# Editing a minibinder against an actinomycete multi-ubiquitin domain-containing protein

The target was a multi-ubiquitin domain-containing protein from Actinomycetes, possibly represented by a single domain. Its binding site comprised strand residues and neighbouring loops, including an arginine-rich C-terminal tail. The binder was a helical protein of 83 residues. Nothing was measured in the laboratory: all structures and outcomes were computed.

Target sequence: MSAIHTSADIDDPSGRHPGEQRTEFVFDVDGTTYEHNHPTITGAEIMAIAGISSSNGLIQILPDGTRKTIAPDETVHLVPGAQFKRRPRFKRG

Starting binder sequence: MSKAERKALVKSIADEIIKKGVKAGIYDEETAKKVRAVADAAGDDEEFEKALEKLIEKNKNNSEFVTQGEWLLEDVREELAKQ

Co-folded model of the target and the binder:
């Protein structure tokens, strides 16, 4: 006698795995809020999401108002209130 | 354009980029000071670019200066190309 399950016992499959994080992480670029599905992000990913050329350059504005340069390959942790600006391009005059 | 004219031009461009960049929070005072010294000492635009490249390499372990220096050099080159 075989112990074969019948099709009547099949539960619908879940699309989620136990322990997977679904938290949305938010950040601001030039005054616009964006969402990300991971707690970390690279400078290049931030620029791509915001529609900024990857060669432009990116700055983080820290809570104390100081700034930090963000390299394209640099990993940034998306803490609450993460705020970025594109590097302003020089215009003479 | 003479060598002296190219010196005056690159110094004028670099000074304006530094001033606006410091105001915008792009460049810290250490970067501003170092690049001003290069602009003051260089005899023309070619000497400025080479000296700044050497300064960036000398400071390769200072990632903030390397990033800011490279941005500044790019802006100078773009402005020189417009002349």

Initially, binder helix 1 lay against the target's tail from F90 to G93, while helix 4 met the target's G57, I59, T69, R87, R89 and F90. Each variant was made from, and compared with, the best design so far, called the working design. Edits always refer to the binder.

## L9R and E78S

With L9R and E78S, predicted affinity fell sharply. No reliable pose emerged. In helix 4, E78 had formed a salt bridge with target R89, which serine cannot make. In helix 1, L9 had grazed target R92, which an arginine might repel. Either edit could have been responsible.

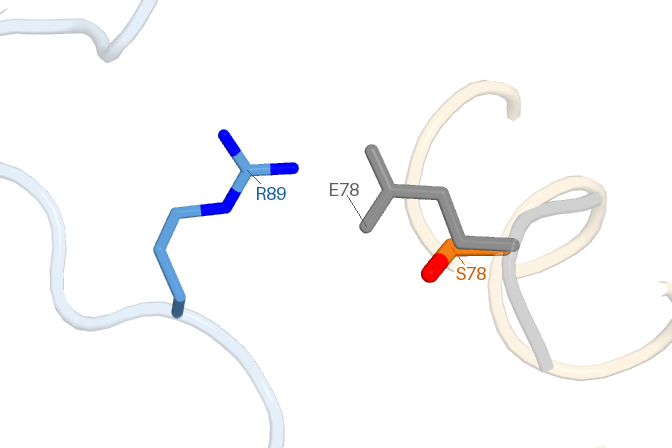
E78S near target R89, with the variant overlaid on the earlier pose (in close-ups, old side chains are gray, new ones orange and target residues blue). Only one of the repeated predictions is pictured each time, with dashes for its possible hydrogen bonds; the discussion ignores those that don't recur across predictions.

## E64L and W71E

As a result of E64L and W71E, both in helix 4, much predicted affinity was lost. The binder could not be placed confidently. W71 had rested on target G57, I59, T69 and R87, a broad surface that glutamate would cover poorly. Leucine also lacked the side-chain oxygens for E64's hydrogen bond to target T69.

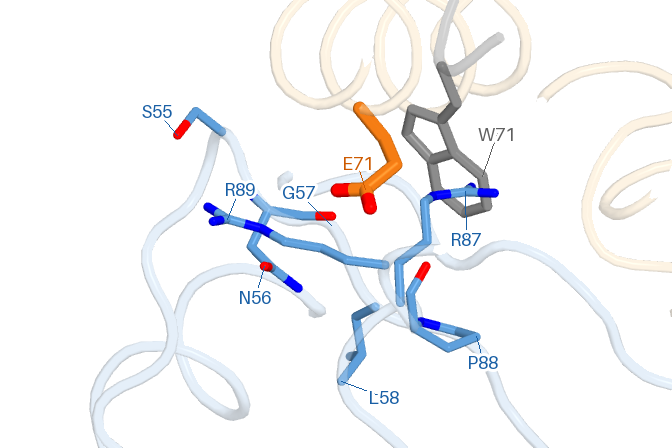
W71E beside target S55 to L58 and R87 to R89.

## E16D and K33R

For E16D and K33R, the predicted binding verdict was favorable. This variant became the working design. In helix 1, the shorter D16 gave up the salt bridge to target R92 and contact with F90, but still touched R92 and hydrogen-bonded to the G93 backbone. Binder I17, A24 and I26 newly packed against target K91, F90 and I59, respectively, suggesting a closer fit. Position 33, in helix 2, made no lasting contact either way.

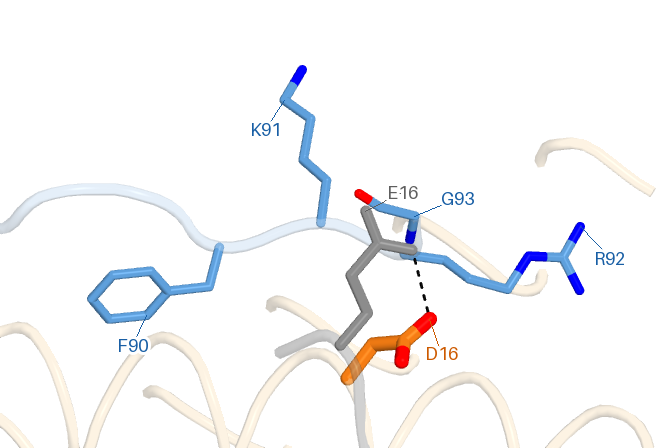
E16D beside target F90 to G93.

## R33K and E64Q

With R33K and E64Q, predicted binding was far weaker than the working design's. Position 33 remained outside the interface. Neutral Q64 lacked the salt bridge that E64 by then made with target K68, although it hydrogen-bonded to the T69 backbone. Binder D16 and K20 also lost their hydrogen bonds to target G93, so the tail may have been held less well.

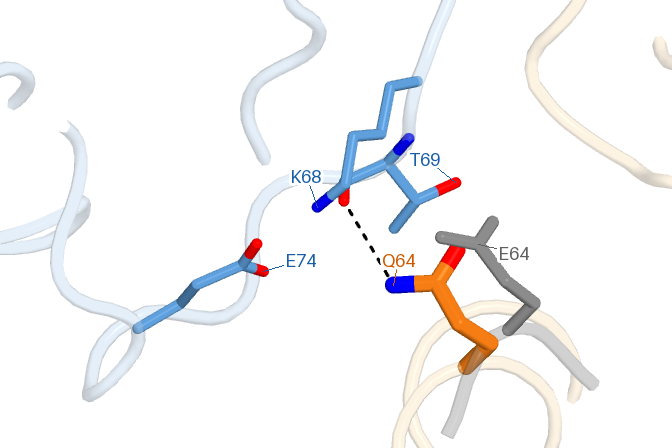
E64Q near target K68, T69 and E74.

## K34F and E64A

Through K34F and E64A the binder was modified, and its predicted affinity held roughly steady. Neither edit was kept. Position 34, in helix 2, stayed clear of the target. A64 gave up both the salt bridge to target K68 and the hydrogen bond to T69. These bonds therefore seemed dispensable, and the missing salt bridge was unlikely to explain the preceding loss alone.

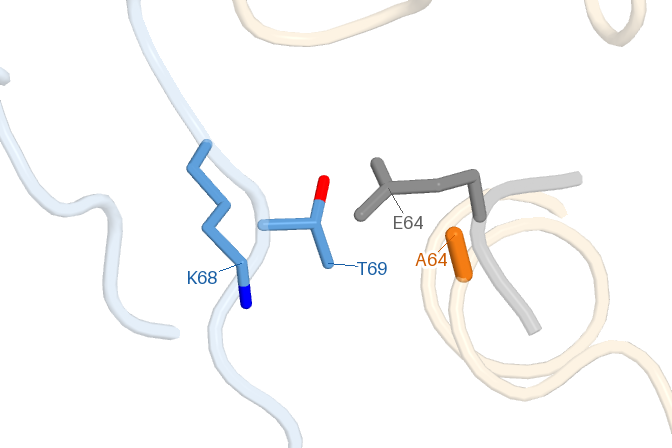
E64A near target K68 and T69.

## A14V, L52S and N62S

Upon A14V, L52S and N62S, the complex was predicted to form more readily. All three were carried forward. These positions, in helix 1, helix 3 and a loop, made no stable target contact before or after, and binder E64 even lost its salt bridge to target K68. The contacts did not explain the gain.

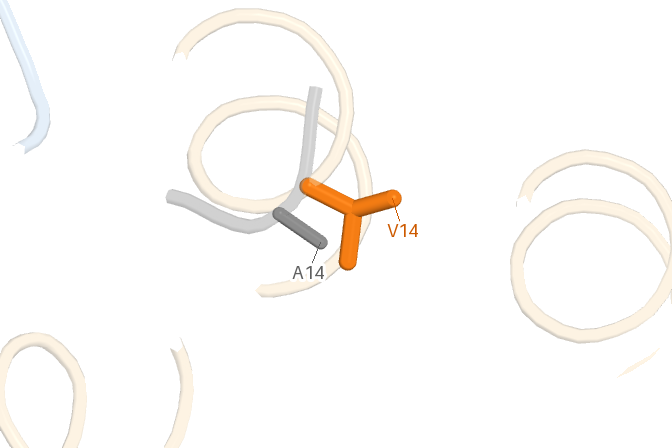
A14V, with no target residue close enough to draw.

## I13L and Q83D

With I13L and Q83D, predicted affinity fell. The edits were dropped. In helix 1, leucine lay against target R92 as isoleucine had. The terminal D83 turned a glancing contact with R92 into a salt bridge, while binder E79 lost its packing there. The new acid may have drawn the arginine from a better position.

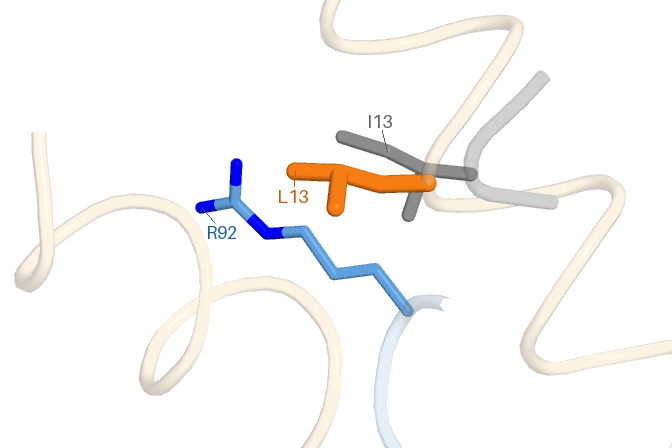
I13L beside target R92.

## D28S and E70K

As a result of D28S and E70K, predicted affinity was gained. Both entered the working design. Neither loop position 28 nor helix 4 position 70 engaged the target steadily, so any effect was probably indirect. Binder Q68 gained packing and a hydrogen bond with target T69, while binder E74 lost its salt bridge to target R87.

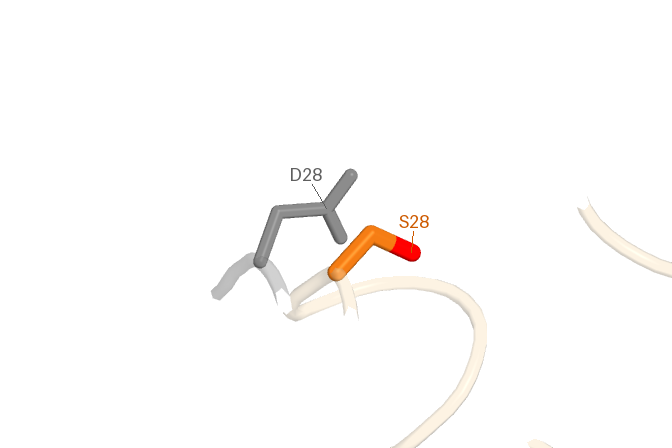
D28S, with no target residue within drawing range.

## Y27F and E78Q

For Y27F and E78Q, the predicted verdict was strongly unfavorable. Loop residue 27 still lay against target F90 without its hydroxyl. Uncharged Q78, however, only brushed target R89 where E78 had formed a salt bridge, and binder W71 lost contact with target I59. Together with E78S, this suggested a need for an acid at 78, though neither edit was tested alone.

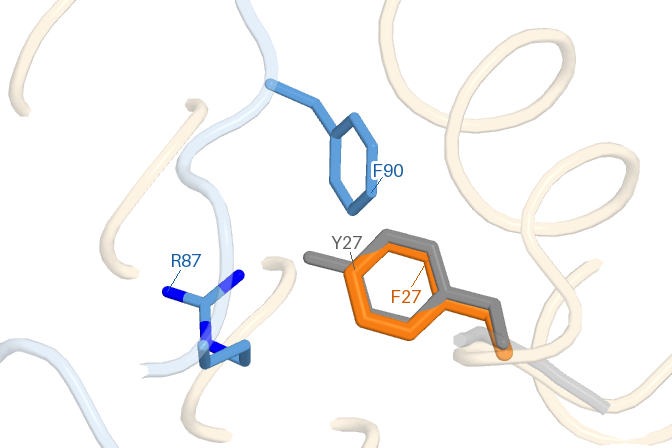
Y27F near target R87 and F90.

## W71Y and D75G

With W71Y and D75G, expected binding was much weaker than the working design's. No dependable pose was found. Tyrosine offered a smaller ring for the target surface W71 had covered, which by then included L58. Glycine, besides tending to destabilize helices, removed the D75 side chain, which had paired with target R87 and R89 and hydrogen-bonded to the F90 backbone.

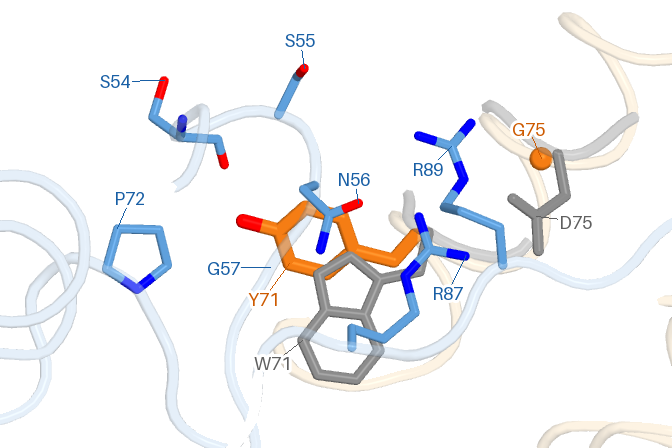
W71Y and D75G, overlaid on the earlier pose, near target S54 to G57, P72, R87 and R89.

## D16Q, K20N and K82T

After D16Q, K20N and K82T, the binder's predicted affinity declined. In helix 1, Q16 still touched target R92 but lost the hydrogen bond to G93, while N20 preserved lysine's contacts with F90 and K91. In helix 4, T82 removed a positive charge near target K91. That relief apparently did not offset a looser hold on the tail, where binder E79 also lost its hydrogen bond to the R92 backbone.

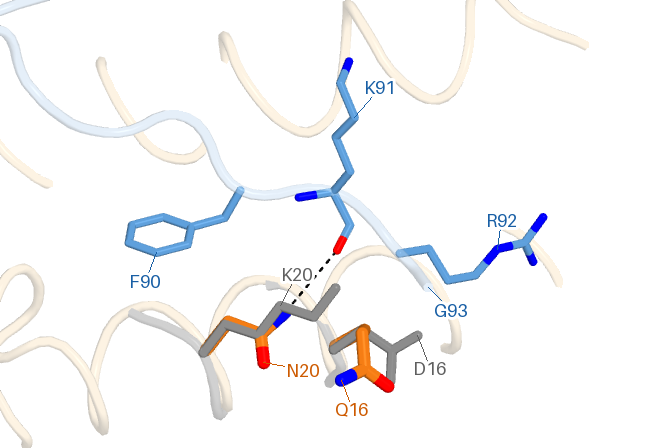
K20N and D16Q beside target F90 to G93.

## I17L and Q68K

Upon I17L and Q68K, the complex was predicted to form far less readily. Its geometry was left uncertain. I17 had packed against target F90 and K91, where leucine's different branching might fit poorly. In helix 4, Q68 had hydrogen-bonded to target T69, and lysine brought positive charge toward an already basic site.

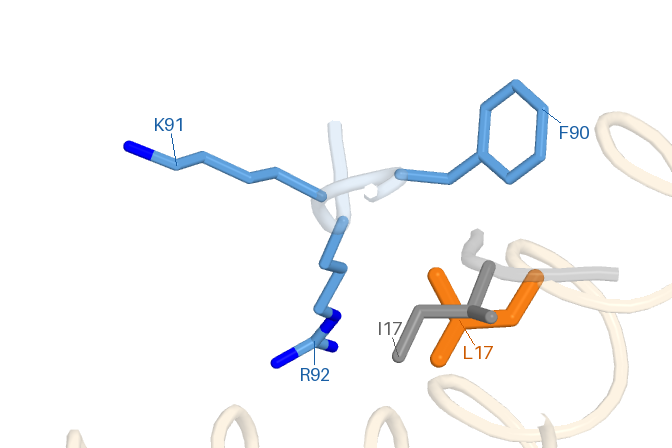
I17L beside target F90, K91 and R92.

## E74D, E78D and E79D

With E74D, E78D and E79D, predicted affinity stayed about where it was. The working design was retained. In helix 4, D74 turned a marginal contact with target R89 into a salt bridge, and D78 kept its own. D79 stopped packing on target R92 but retained the hydrogen bond to its backbone. Here charge seemed to matter more than length.

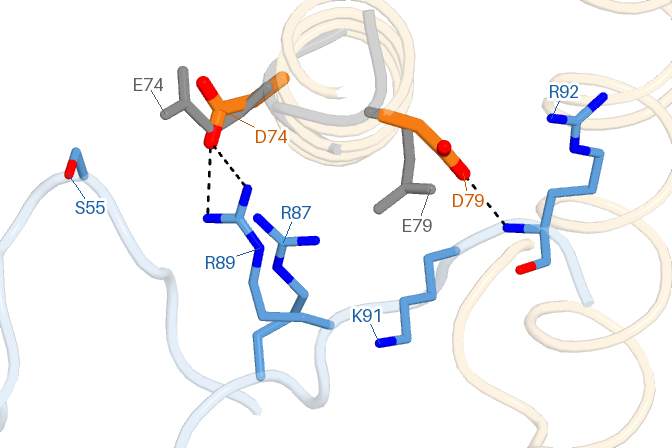
E79D and E74D near target S55, R87, R89, K91 and R92.

## I17A and T67F

As a result of I17A and T67F, predicted affinity dropped steeply. The binder had no convincing placement. Alanine removed most of the side chain that had met target F90 and K91, while phenylalanine may have been too bulky where T67, in helix 4, had rested on target T69.

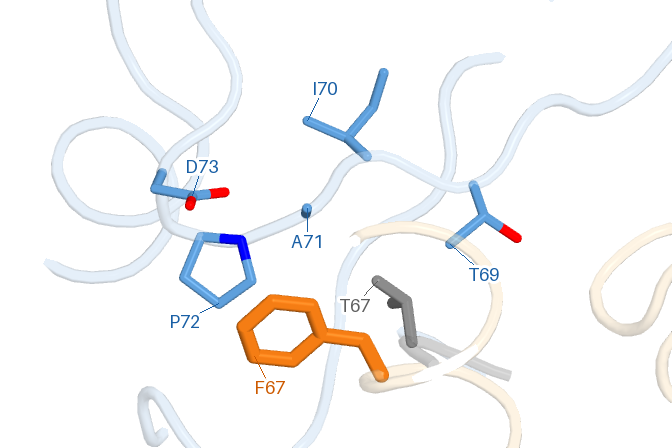
T67F beside target T69 to D73.

## E64K and D75E

For E64K and D75E, the computed binding verdict was decidedly unfavorable. Position 64 merely skimmed target T69 before and after. E75 kept the salt bridge to target R87 but lost aspartate's contacts with R89 and F90. Binder I17 also parted from target F90 and K91, and D16 lost its bond to G93, suggesting that the longer acid displaced the tail.

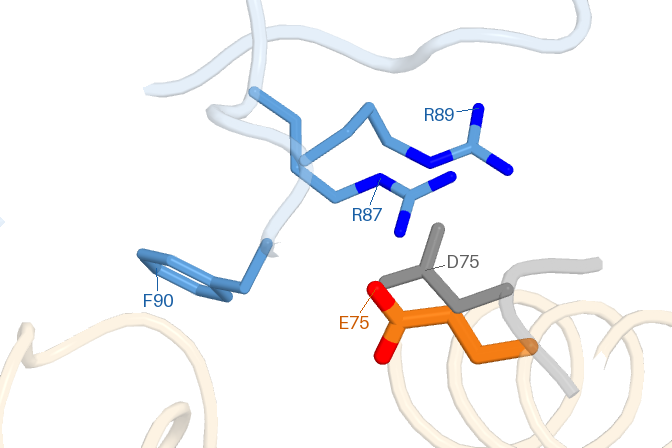
D75E near target R87, R89 and F90.

## E64A and D75E

With E64A and D75E, predicted binding was far poorer than the working design's. E75 paired with both target R87 and R89 this time, yet its F90 contacts vanished again, as did the same contacts of binder D16 and I17. A64 only grazed target T69 and had been tolerated earlier, making D75E the likelier cause. Charge alone apparently did not suffice.

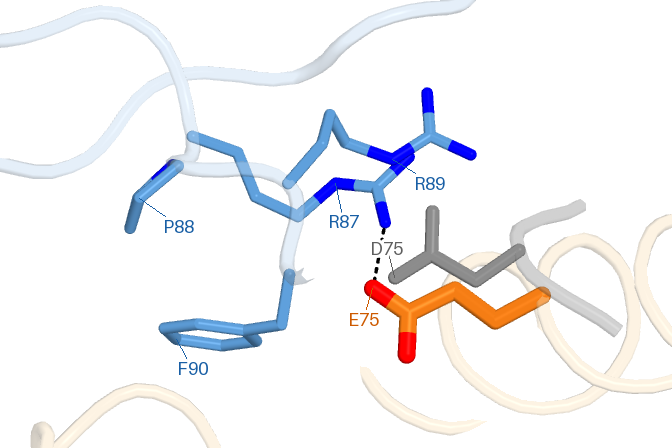
D75E beside target R87 to F90.

## Q68M, E74H and D75E

After Q68M, E74H and D75E, the binder's predicted affinity fell heavily. No trustworthy pose remained. Methionine could not reproduce Q68's hydrogen bond to target T69, and histidine removed an acid loosely adjoining target R87 and R89. The result was consistent with glutamate fitting poorly at 75, without isolating it.

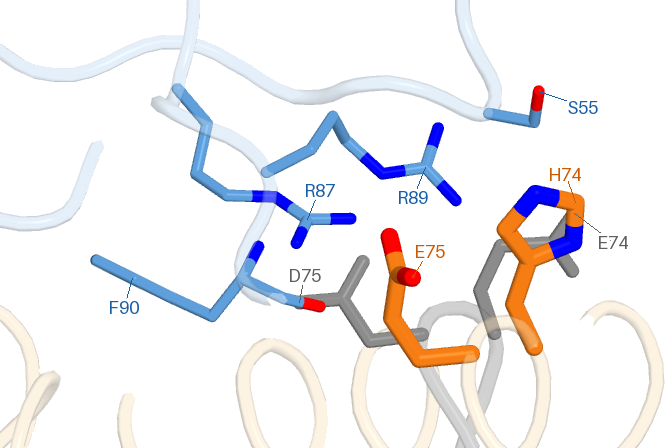
D75E and E74H, overlaid on the earlier pose, near target S55, R87, R89 and F90.

## I13V, A24E and E64P

Upon I13V, A24E and E64P, the complex was predicted to form much less readily. V13 still touched target R92. At the end of helix 1, E24 kept alanine's contact with target F90 and added a salt bridge and backbone hydrogen bond with R67. P64 lost a faint contact with target T69. The contacts did not explain the loss, though proline may have distorted helix 4.

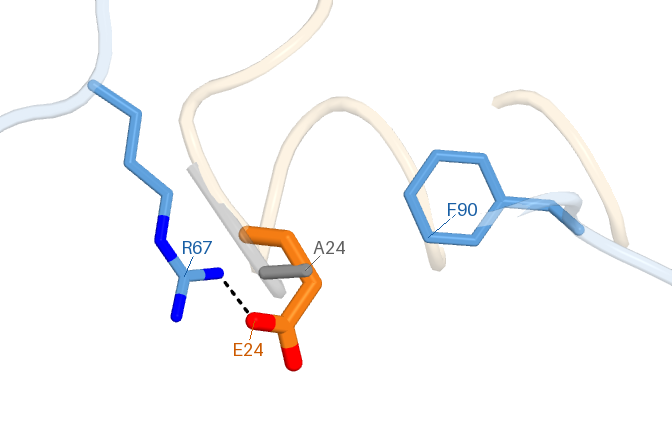
A24E near target R67 and F90.

## The resulting design

The best design was the variant that introduced D28S and E70K, and it also carried A14V, E16D, K33R, L52S and N62S. It was predicted to bind far better than the start, with a confidently modelled interface. Of its edited positions, only 16 contacted the target steadily.

Final binder sequence: MSKAERKALVKSIVDDIIKKGVKAGIYSEETARKVRAVADAAGDDEEFEKASEKLIEKNKNSSEFVTQGKWLLEDVREELAKQ

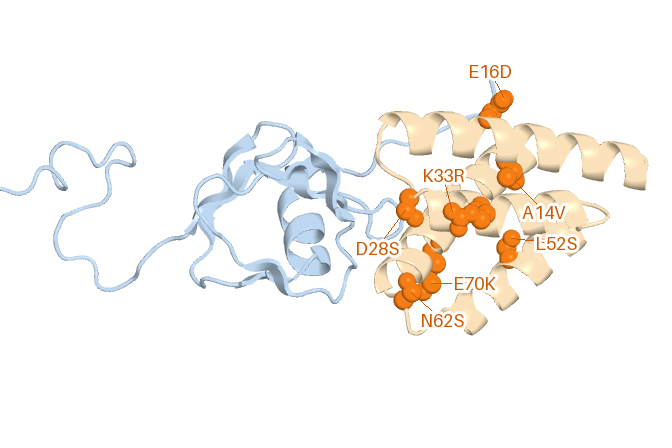
The final complex, with the target pale blue, the binder pale orange and side chains differing from the start as orange spheres.

## What the target wants from a binder

The predictions favored a binder that held the target's tail between helices 1 and 4, although the grouped edits leave individual preferences as inferences. Target F90 was surrounded by the nonpolar surfaces of binder I17, K20, A24, I26 and Y27, while S12, I13 and the short acid D16 met target R92, with D16 also bonding to G93.

On helix 4, the predictions favored tryptophan at 71 across target G57 to I59, T69 and R87, with a small T67 and a hydrogen-bonding Q68 against T69. The basic tail suited acids: specifically aspartate at 75, which reached target R87, R89 and the F90 backbone, and either aspartate or glutamate at 74, 78 and 79.

They argued against shrinking W71, replacing I17, lengthening or removing the D75 side chain, neutralizing position 78 and placing proline in helix 4. Added salt bridges to target R67 or R92 came with weaker predicted binding, so preserving the fit around F90 appeared more valuable than adding charge pairs.